Designing a minibinder against a Bdellovibrio DUF4402 protein

A lone arginine, carried on a loop, is the only positively charged side chain in this site on the DUF4402 domain-containing protein from Bdellovibrio bacteriovorus. Around it, strands and loops present a mixture of nonpolar side chains, polar groups and exposed backbone.

Target sequence: MKIQLISASLLLMSLGASAAPNFGDSASAVATQRIVHRLQISKVSDLNFGEASPGDGPVTVMPGVSENTENASFEVRGEPSRLYQIILPANNSVKMLNGNGGADREILIKEFLSFPARAGTLDGTGKSMIFVGAKRDAISNKQKVGDYIGQFYITVVY

Starting minibinder, 87 residues long: SREEFLKLKKEVEKLIKELEKAIKEKDSKKVKEVAEKILEKISGIEPLQGNLKQILKSLKEGSTYEKIKEYFEGFVEDFNPYMAYLE

Backbone model:
């Protein structure tokens, strides 16, 4: 939001003996604009559930508080010391797929978790880290062997 | 020092209980007061500040107590693991 002000100034009115009166008034104001850094986010590392076998139960990777071999991590850049909100994917909205997916070739991610949870702040240099974990569904007894890959998005807003 | 750290942790844990009570009672004045006290005590610990700041912003904007409770829960979720990490 911008502050818009009408000018304010010193009115100088001169009434000369030999000239018509000069009637009018002046005011001045200051115009201002604040420019801030845009909020940006970039991936530092991916979420990794490691190895599992057909029939294994559900697994949760915790977000942690620092980068590790399992959690995902993201760097946020923006206006120093500023507050931002963290938006994670909806529950049950992301799948990891083997090939093109299909029966026994999909693993559902049931819930995403983050540190900070819900909201963070940028530090004095305009930087912040977000660590992300998630809960994945149990592995089917008929799950196909191979690599399962899924893409997810996180969003940060002022 | 370890003694100062544990004192800080204990003080914040007490304030967390007060904040929870104030939120349950929907006592906006008390919620603001306690959240500000916590923020003062953790002023050097930026990763823990976001959810508390969102509580204060939500009060100013007139957001629902359901939203305020969500940010409070986020703070609690962050606090325990981060304090353990610092120890």
């Amino acid at each position: 939001m911008k502050i818009q002000l009408i000018s304010a100034s010193l009115l100088l009115m001169s009434l000369g003996a030999s000239a018509a009166p000069n009637f009018g008034d002046s005011a001045s104001a200051v115009a201002t604009q604040r420019i801030v850094h845009r909020l940006q986010i970039s991936k530092v590392s991916d979420l990794n559930f490691g190895e599992a076998s057909p029939g294994d139960g559900p697994v949760t990777v915790m977000p942690g508080v620092s980068e590790n071999t399992e959690n995902a991590s993201f760097e946020v850049r923006g206006e120093p010391s500023r507050l931002y909100q963290i938006i994670l994917p909806a529950n049950n909205s992301v799948k990891m797929l083997n090939g093109n997916g299909g029966a026994d070739r999909e693993i559902l991610i049931k819930e995403f978790l983050s540190f900070p949870a819900r909201a963070g702040t940028l530090d004095g240099t305009g930087k912040s880290m977000i660590f992300v974990g998630a809960k994945r569904d149990a592995i089917s007894n008929k799950q196909k062997v191979g690599d399962y890959i899924g893409q997810f998005y996180i969003t940060v807003v002022y | 020092s370890r003694e100062e750290f544990l004192k800080l942790k204990k003080e914040v844990e007490k304030l967390i209980k007060e904040l929870e009570k104030a939120i349950k009672e929907k006592d906006s004045k008390k919620v603001k007061e306690v959240a500000e006290k916590i923020l003062e005590k953790i002023s050097g610990i930026e990763p823990l500040q976001g959810n508390l700041k969102q509580i204060l912003k939500s009060l100013k904007e007139g957001s629902t107590y359901e939203k305020i409770k969500e940010y409070f829960e986020g703070f609690v979720e962050d606090f325990n693991p981060y304090m353990a990490y610092l120890e």

The binder's helix 4 meets that arginine, target R118, and runs past target F115 to V65. Helix 3 touches target L83, F115, A117, A119 and D123. Every structure and every effect on binding described here comes from computation rather than measurement. Each variant is compared with the working design, meaning the best one so far.

1. Problem: What does the replacement E46->S do in helix 3 of the binder? Solution: Predicted binding is unchanged. The glutamate rests against target D123, whereas the short serine only grazes target T121 and D123. Removing an acid from beside another acid may offset the lost packing. The working design keeps E46.

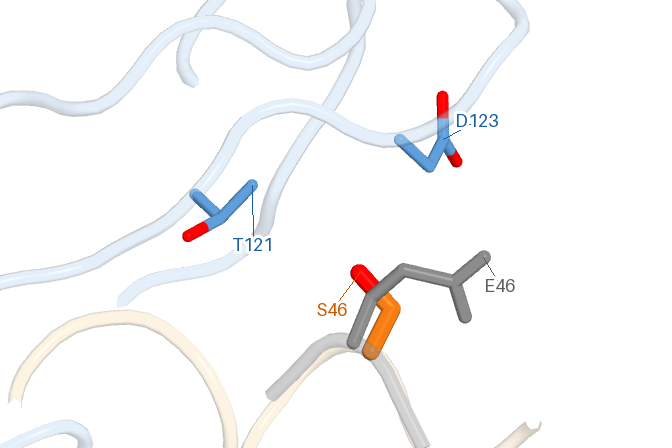
Binder E46->S near target T121 and D123, with the old side chain gray, the new one orange and target residues blue. Only one of the repeated predictions is pictured each time, with dashes for its possible hydrogen bonds; the text follows the consensus of the predictions, so the two can differ.

2. Problem: How does the binder fare with E70->A in helix 4? Solution: It performs about the same in silico. The glutamate hydrogen bonds to target R118 through its own backbone, and alanine preserves that bond. A main-chain contact can survive the loss of most of a side chain, which probably explains the tolerance. The replacement is not kept.

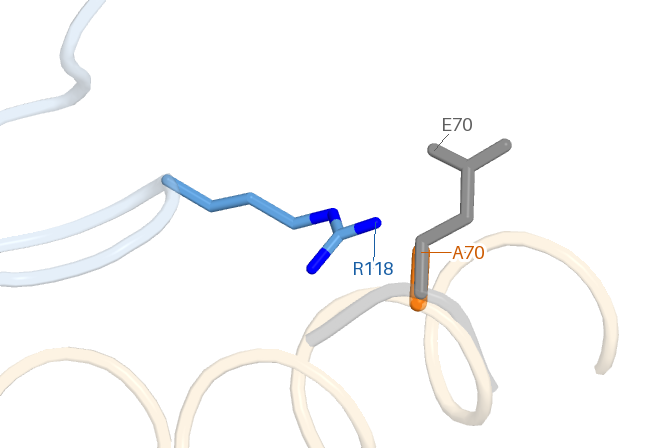
Binder E70->A beside target R118.

3. Problem: What follows from E46->L, which puts a branched nonpolar side chain in helix 3? Solution: Predicted affinity increases. Leucine maintains the glutamate's contact with target D123 and also settles against target T121. Since serine removes the charge without benefit, the gain probably depends on covering this strand, where threonine offers a methyl group. L46 enters the working design.

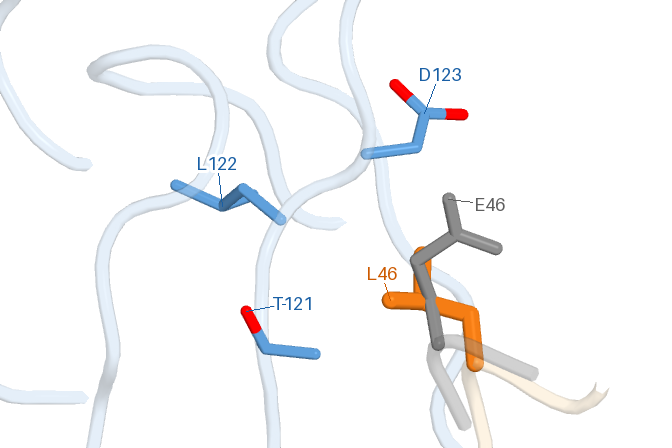
Binder E46->L with target T121, L122 and D123.

4. Problem: Does exchanging an acid for its amide, E73->Q in helix 4, make a difference? Solution: Predicted affinity stays about level. Both side chains merely brush target R118, so the charge seems to contribute little in this design's geometry. The binder retains E73.

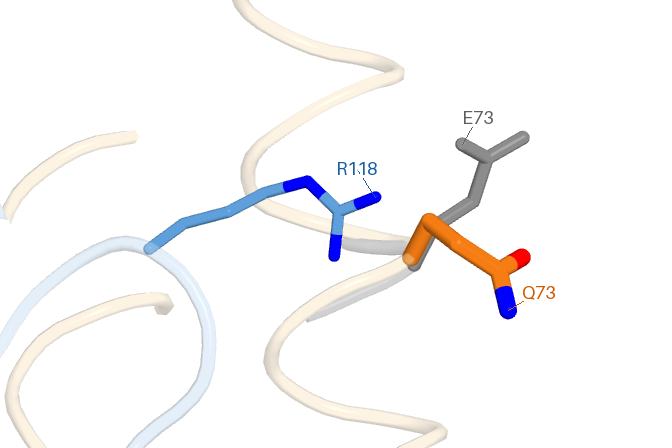
Binder E73->Q near target R118.

5. Problem: What happens when E70->D shortens an acid in helix 4 by one carbon? Solution: This variant outperforms the working design in silico. Aspartate keeps the backbone hydrogen bond to target R118, and now also lies against that arginine and forms a salt bridge with it. The shorter chain apparently positions a charge as neither glutamate nor alanine does. Although binder Q54 loses its contact with target L83, D70 is carried forward.

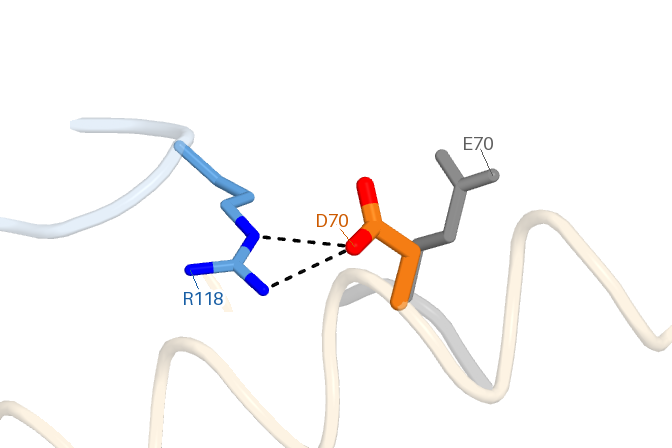
Binder E70->D beside target R118.

6. Problem: What is the effect of removing a hydroxyl from helix 4 with Y71->F? Solution: The variant is about as likely to bind, by the model. Tyrosine hydrogen bonds to target Q85 and leans on target R118 and A119. Phenylalanine gives up the bond but sits against all three residues, suggesting that the ring matters more than its hydroxyl. Binder Y71 stays.

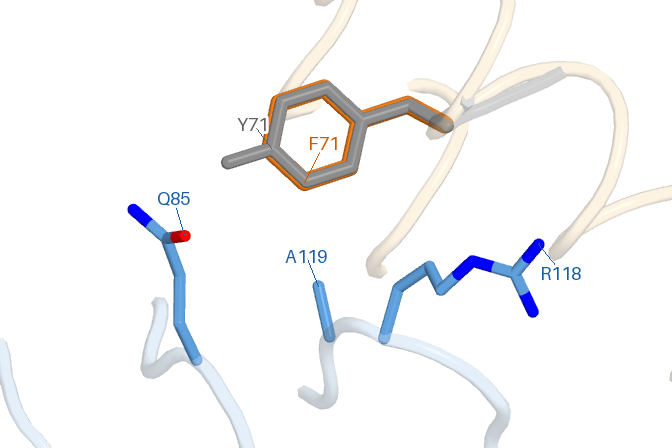
Binder Y71->F with target Q85, R118 and A119.

7. Problem: How do Q54->M in helix 3 and P81->L in helix 4 perform together? Solution: They make a better predicted binder. Where glutamine touches target A119, methionine also reaches target L83 and Y84. Proline hardly meets target V65, while leucine nestles against target P63, G64, V65 and F115. Binder N51 also gains packing against target A119. Broader nonpolar burial is a plausible cause, though neither replacement can take the credit alone. Both join the working design.

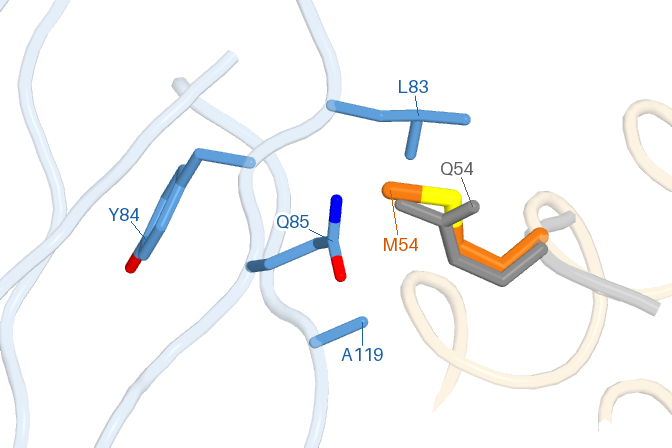
Binder Q54->M with target L83, Y84, Q85 and A119.

8. Problem: What comes of adding a side chain to helix 3 with G50->I? Solution: Predicted binding is reduced. Glycine lightly touches target L83, A119, G120 and T121, and isoleucine presses on the last three and on target P116. However, binder N51 loses its hydrogen bond to the backbone of target A119, and binder L46 and L48 lose their packing against target D123 and F115, respectively. The added bulk probably props the helix away from the surface. Glycine is retained.

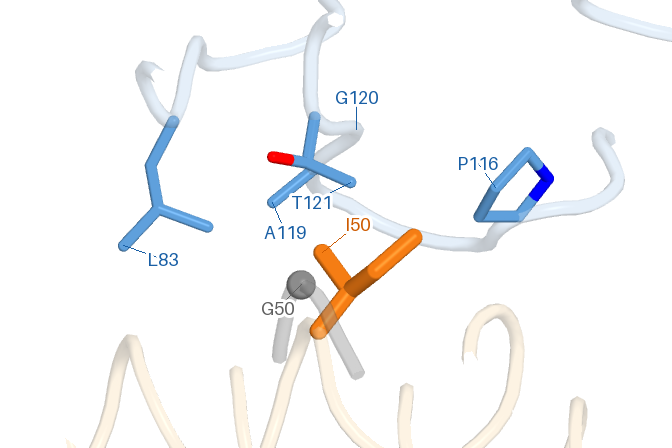
Binder G50->I among target L83, P116, A119, G120 and T121.

9. Problem: With M54 and L81 now in the binder, what does Y71->F do? Solution: Once more, predicted binding is essentially unchanged. The hydrogen bond to target Q85 gives way to simple packing, and the ring still meets target R118 and A119. The hydroxyl appears dispensable in both backgrounds, and the working design continues with tyrosine.

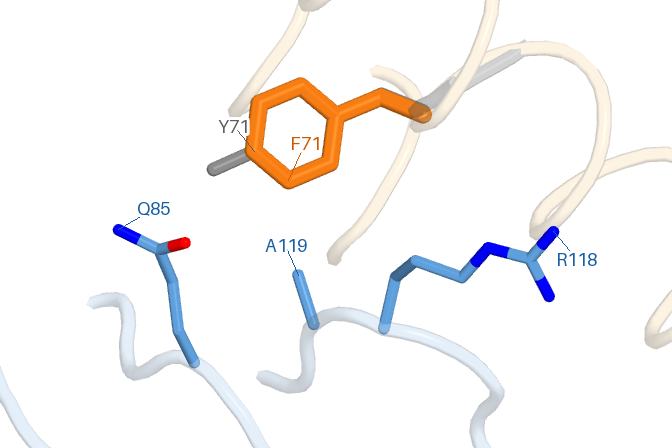
Binder Y71->F in the updated design, with target Q85, R118 and A119.

10. Problem: Does A35->V, in the binder's helix 2, alter the prediction? Solution: The variant is a comparable predicted binder. Neither alanine nor valine makes a lasting contact with the target. The hydrogen bond between binder Y71 and target Q85 disappears, an indirect change that the contacts do not explain. Alanine remains.

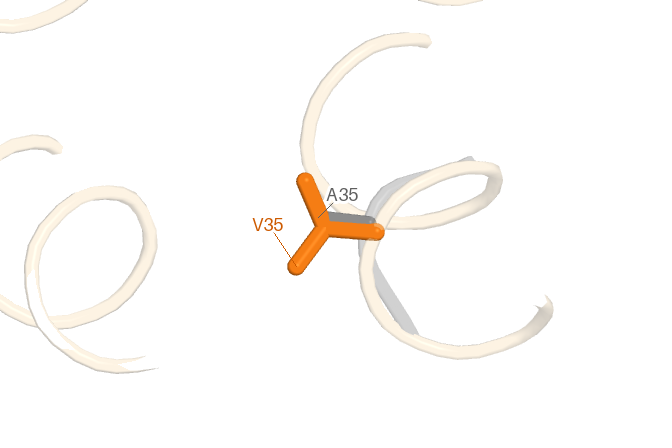
Binder A35->V, with no target residue close enough to draw.

11. Problem: What results from combining P47->W in helix 3 with Y85->I in helix 4? Solution: Predicted affinity decreases sharply. Tryptophan touches target F115, as proline does, and isoleucine keeps the tyrosine's contact with target V65 while adding target G64. Binder Y82, however, loses its hold on target V65. These modest shifts hardly explain so large a drop. The bulky indole may fit badly, or the beta-branched isoleucine may disturb its helix, but the effects cannot be separated. Both replacements are discarded.

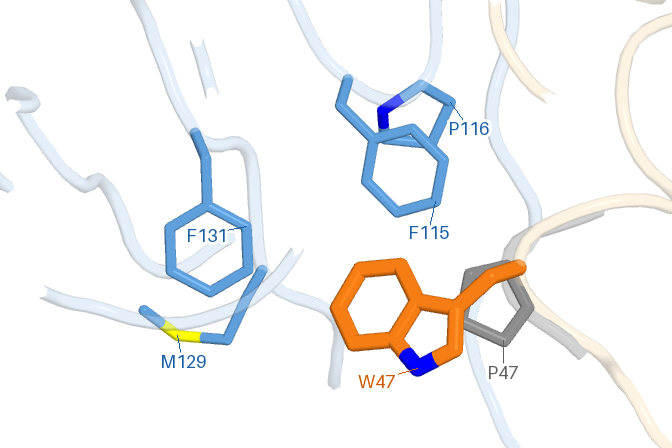
Binder P47->W with target F115, P116, M129 and F131.

12. Problem: What does trading one positive side chain for another, K57->R in helix 3, bring? Solution: The variant roughly matches the working design in silico. Lysine skims target L83, and arginine skims target L83 and Q85. The position seems too peripheral for either to engage firmly, and lysine stays.

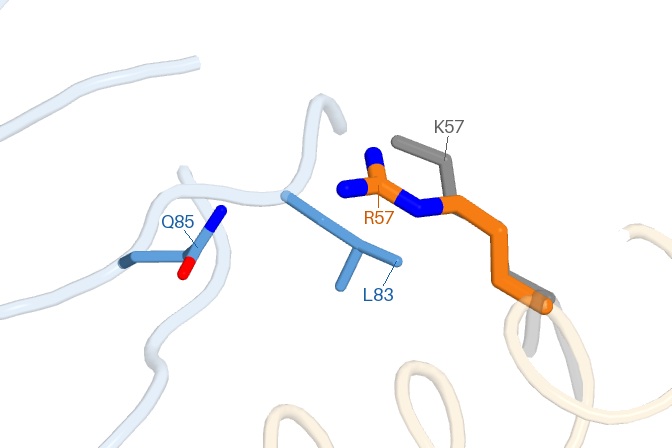
Binder K57->R near target L83 and Q85.

13. Problem: How does the binder respond to K53->E in helix 3 together with D78->H in helix 4? Solution: It is far less likely to bind, by the model. In the working design, K53 lies against target L83, while binder D78 fits against target F115, P116 and A117 and hydrogen bonds to the A117 backbone. The variant cannot be placed reliably on the target, so its contacts are unknown. Histidine may fail to reproduce the compact aspartate's bond, though the charge reversal could also contribute. Neither is adopted.

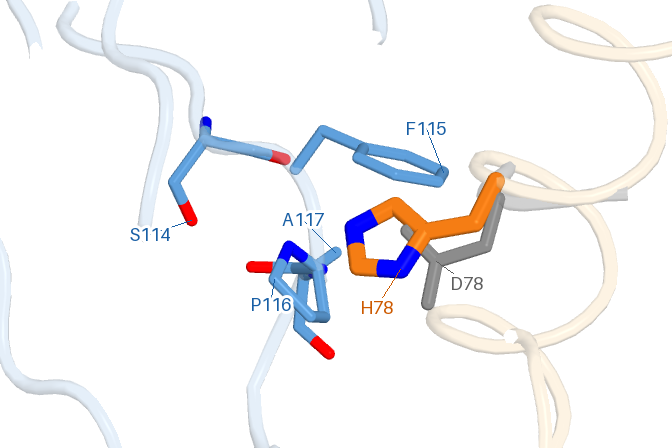
Binder D78->H, with the variant overlaid on the earlier design's pose, beside target S114, F115, P116 and A117.

14. Problem: Where do M54->W in helix 3 and E77->D in helix 4 leave the design? Solution: The pair underperforms in silico. Tryptophan keeps methionine's contacts with target L83, Y84 and A119, adds target Q85, and hydrogen bonds to the backbone of target Y84. Aspartate preserves the salt bridge to target R118 but lacks glutamate's packing against target A117. That loss, or strain from accommodating the large ring, may outweigh the new contacts. Binder M54 and E77 both stay.

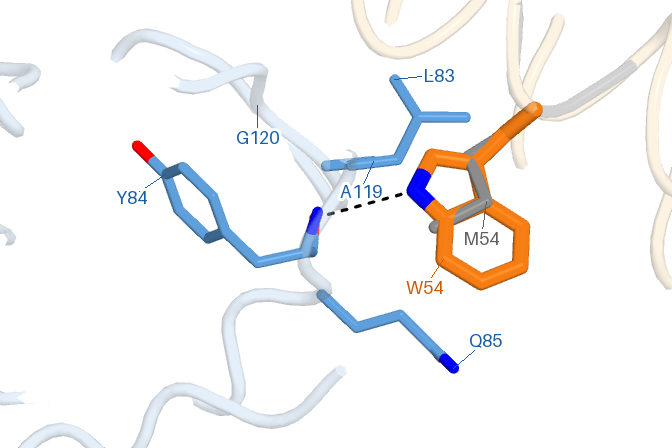
Binder M54->W with target L83, Y84, Q85, A119 and G120.

15. Problem: What happens when Y85->H puts a smaller ring near the end of helix 4? Solution: Predicted affinity holds about steady. Histidine rests on target V65 just as tyrosine does, so either ring appears sufficient to cover this small nonpolar side chain. The working design keeps its tyrosine.

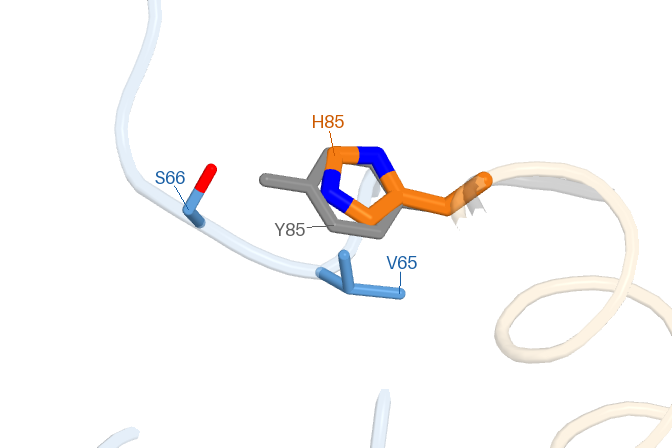
Binder Y85->H beside target V65 and S66.

16. Problem: What is the effect of replacing two acids in helix 4, E73->G and D78->L? Solution: The variant is a much poorer predicted binder. In the working design, E73 by now forms a salt bridge with target R118, and binder D78 lies along target F115, P116 and A117, bonding to the A117 backbone. No dependable bound arrangement emerges for the variant. Glycine carries no charge and tends to loosen helices, while leucine's side chain cannot hydrogen bond. Both variants lacking D78 fare very badly, which points toward that aspartate, but each carries a second replacement. The pair is rejected.

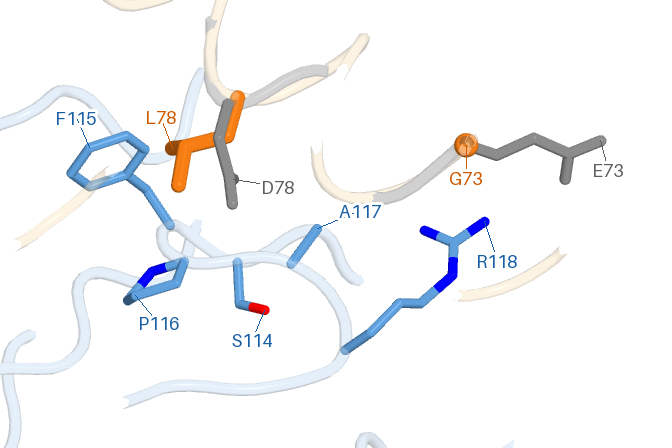
Binder D78->L and E73->G, with the variant overlaid on the earlier design's pose, beside target S114 through R118.

The best design overall is variant 7, which carries E46->L, Q54->M, E70->D and P81->L. Its predicted binding is greatly improved over the start, and its interface is modelled with confidence.

Final sequence: SREEFLKLKKEVEKLIKELEKAIKEKDSKKVKEVAEKILEKISGILPLQGNLKMILKSLKEGSTYEKIKDYFEGFVEDFNLYMAYLE

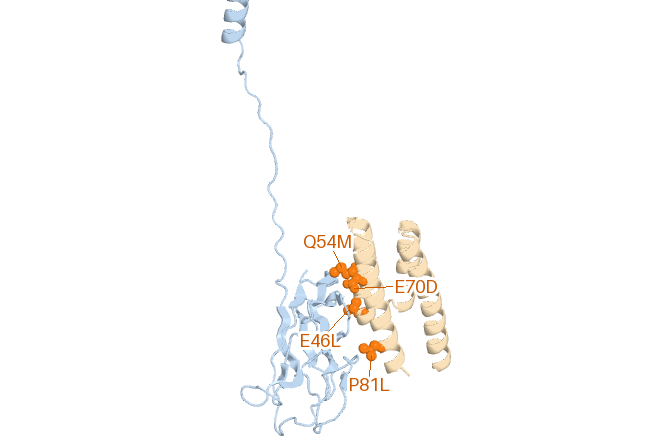
The whole final complex, with the target pale blue, the binder pale orange and side chains that differ from the start as orange spheres.

What, then, does this target want? Around target R118, the predictions favor acids: binder D70, E73 and E77 all form salt bridges with it, and aspartate does better than glutamate or alanine at position 70. Beside them, binder position 71 accepts either tyrosine or phenylalanine. The target backbone at A117 and A119 is met by short polar side chains, binder N51 and D78.

Around this polar center, the predictions favor medium-sized nonpolar side chains. Binder L46 covers target T121 and D123, while binder M54 and L81, introduced together, cover target L83 and Y84 on one side and the target's V65 loop and F115 on the other. Binder P47, L48, K53, Y82 and Y85 complete the packing, with histidine tolerated at 85.

The predictions argue against bulk at binder G50, and against the pairs that put tryptophan at binder position 47 or 54 or remove D78. They favor filling out the nonpolar contacts while leaving the hydrogen bonds to the target's backbone intact.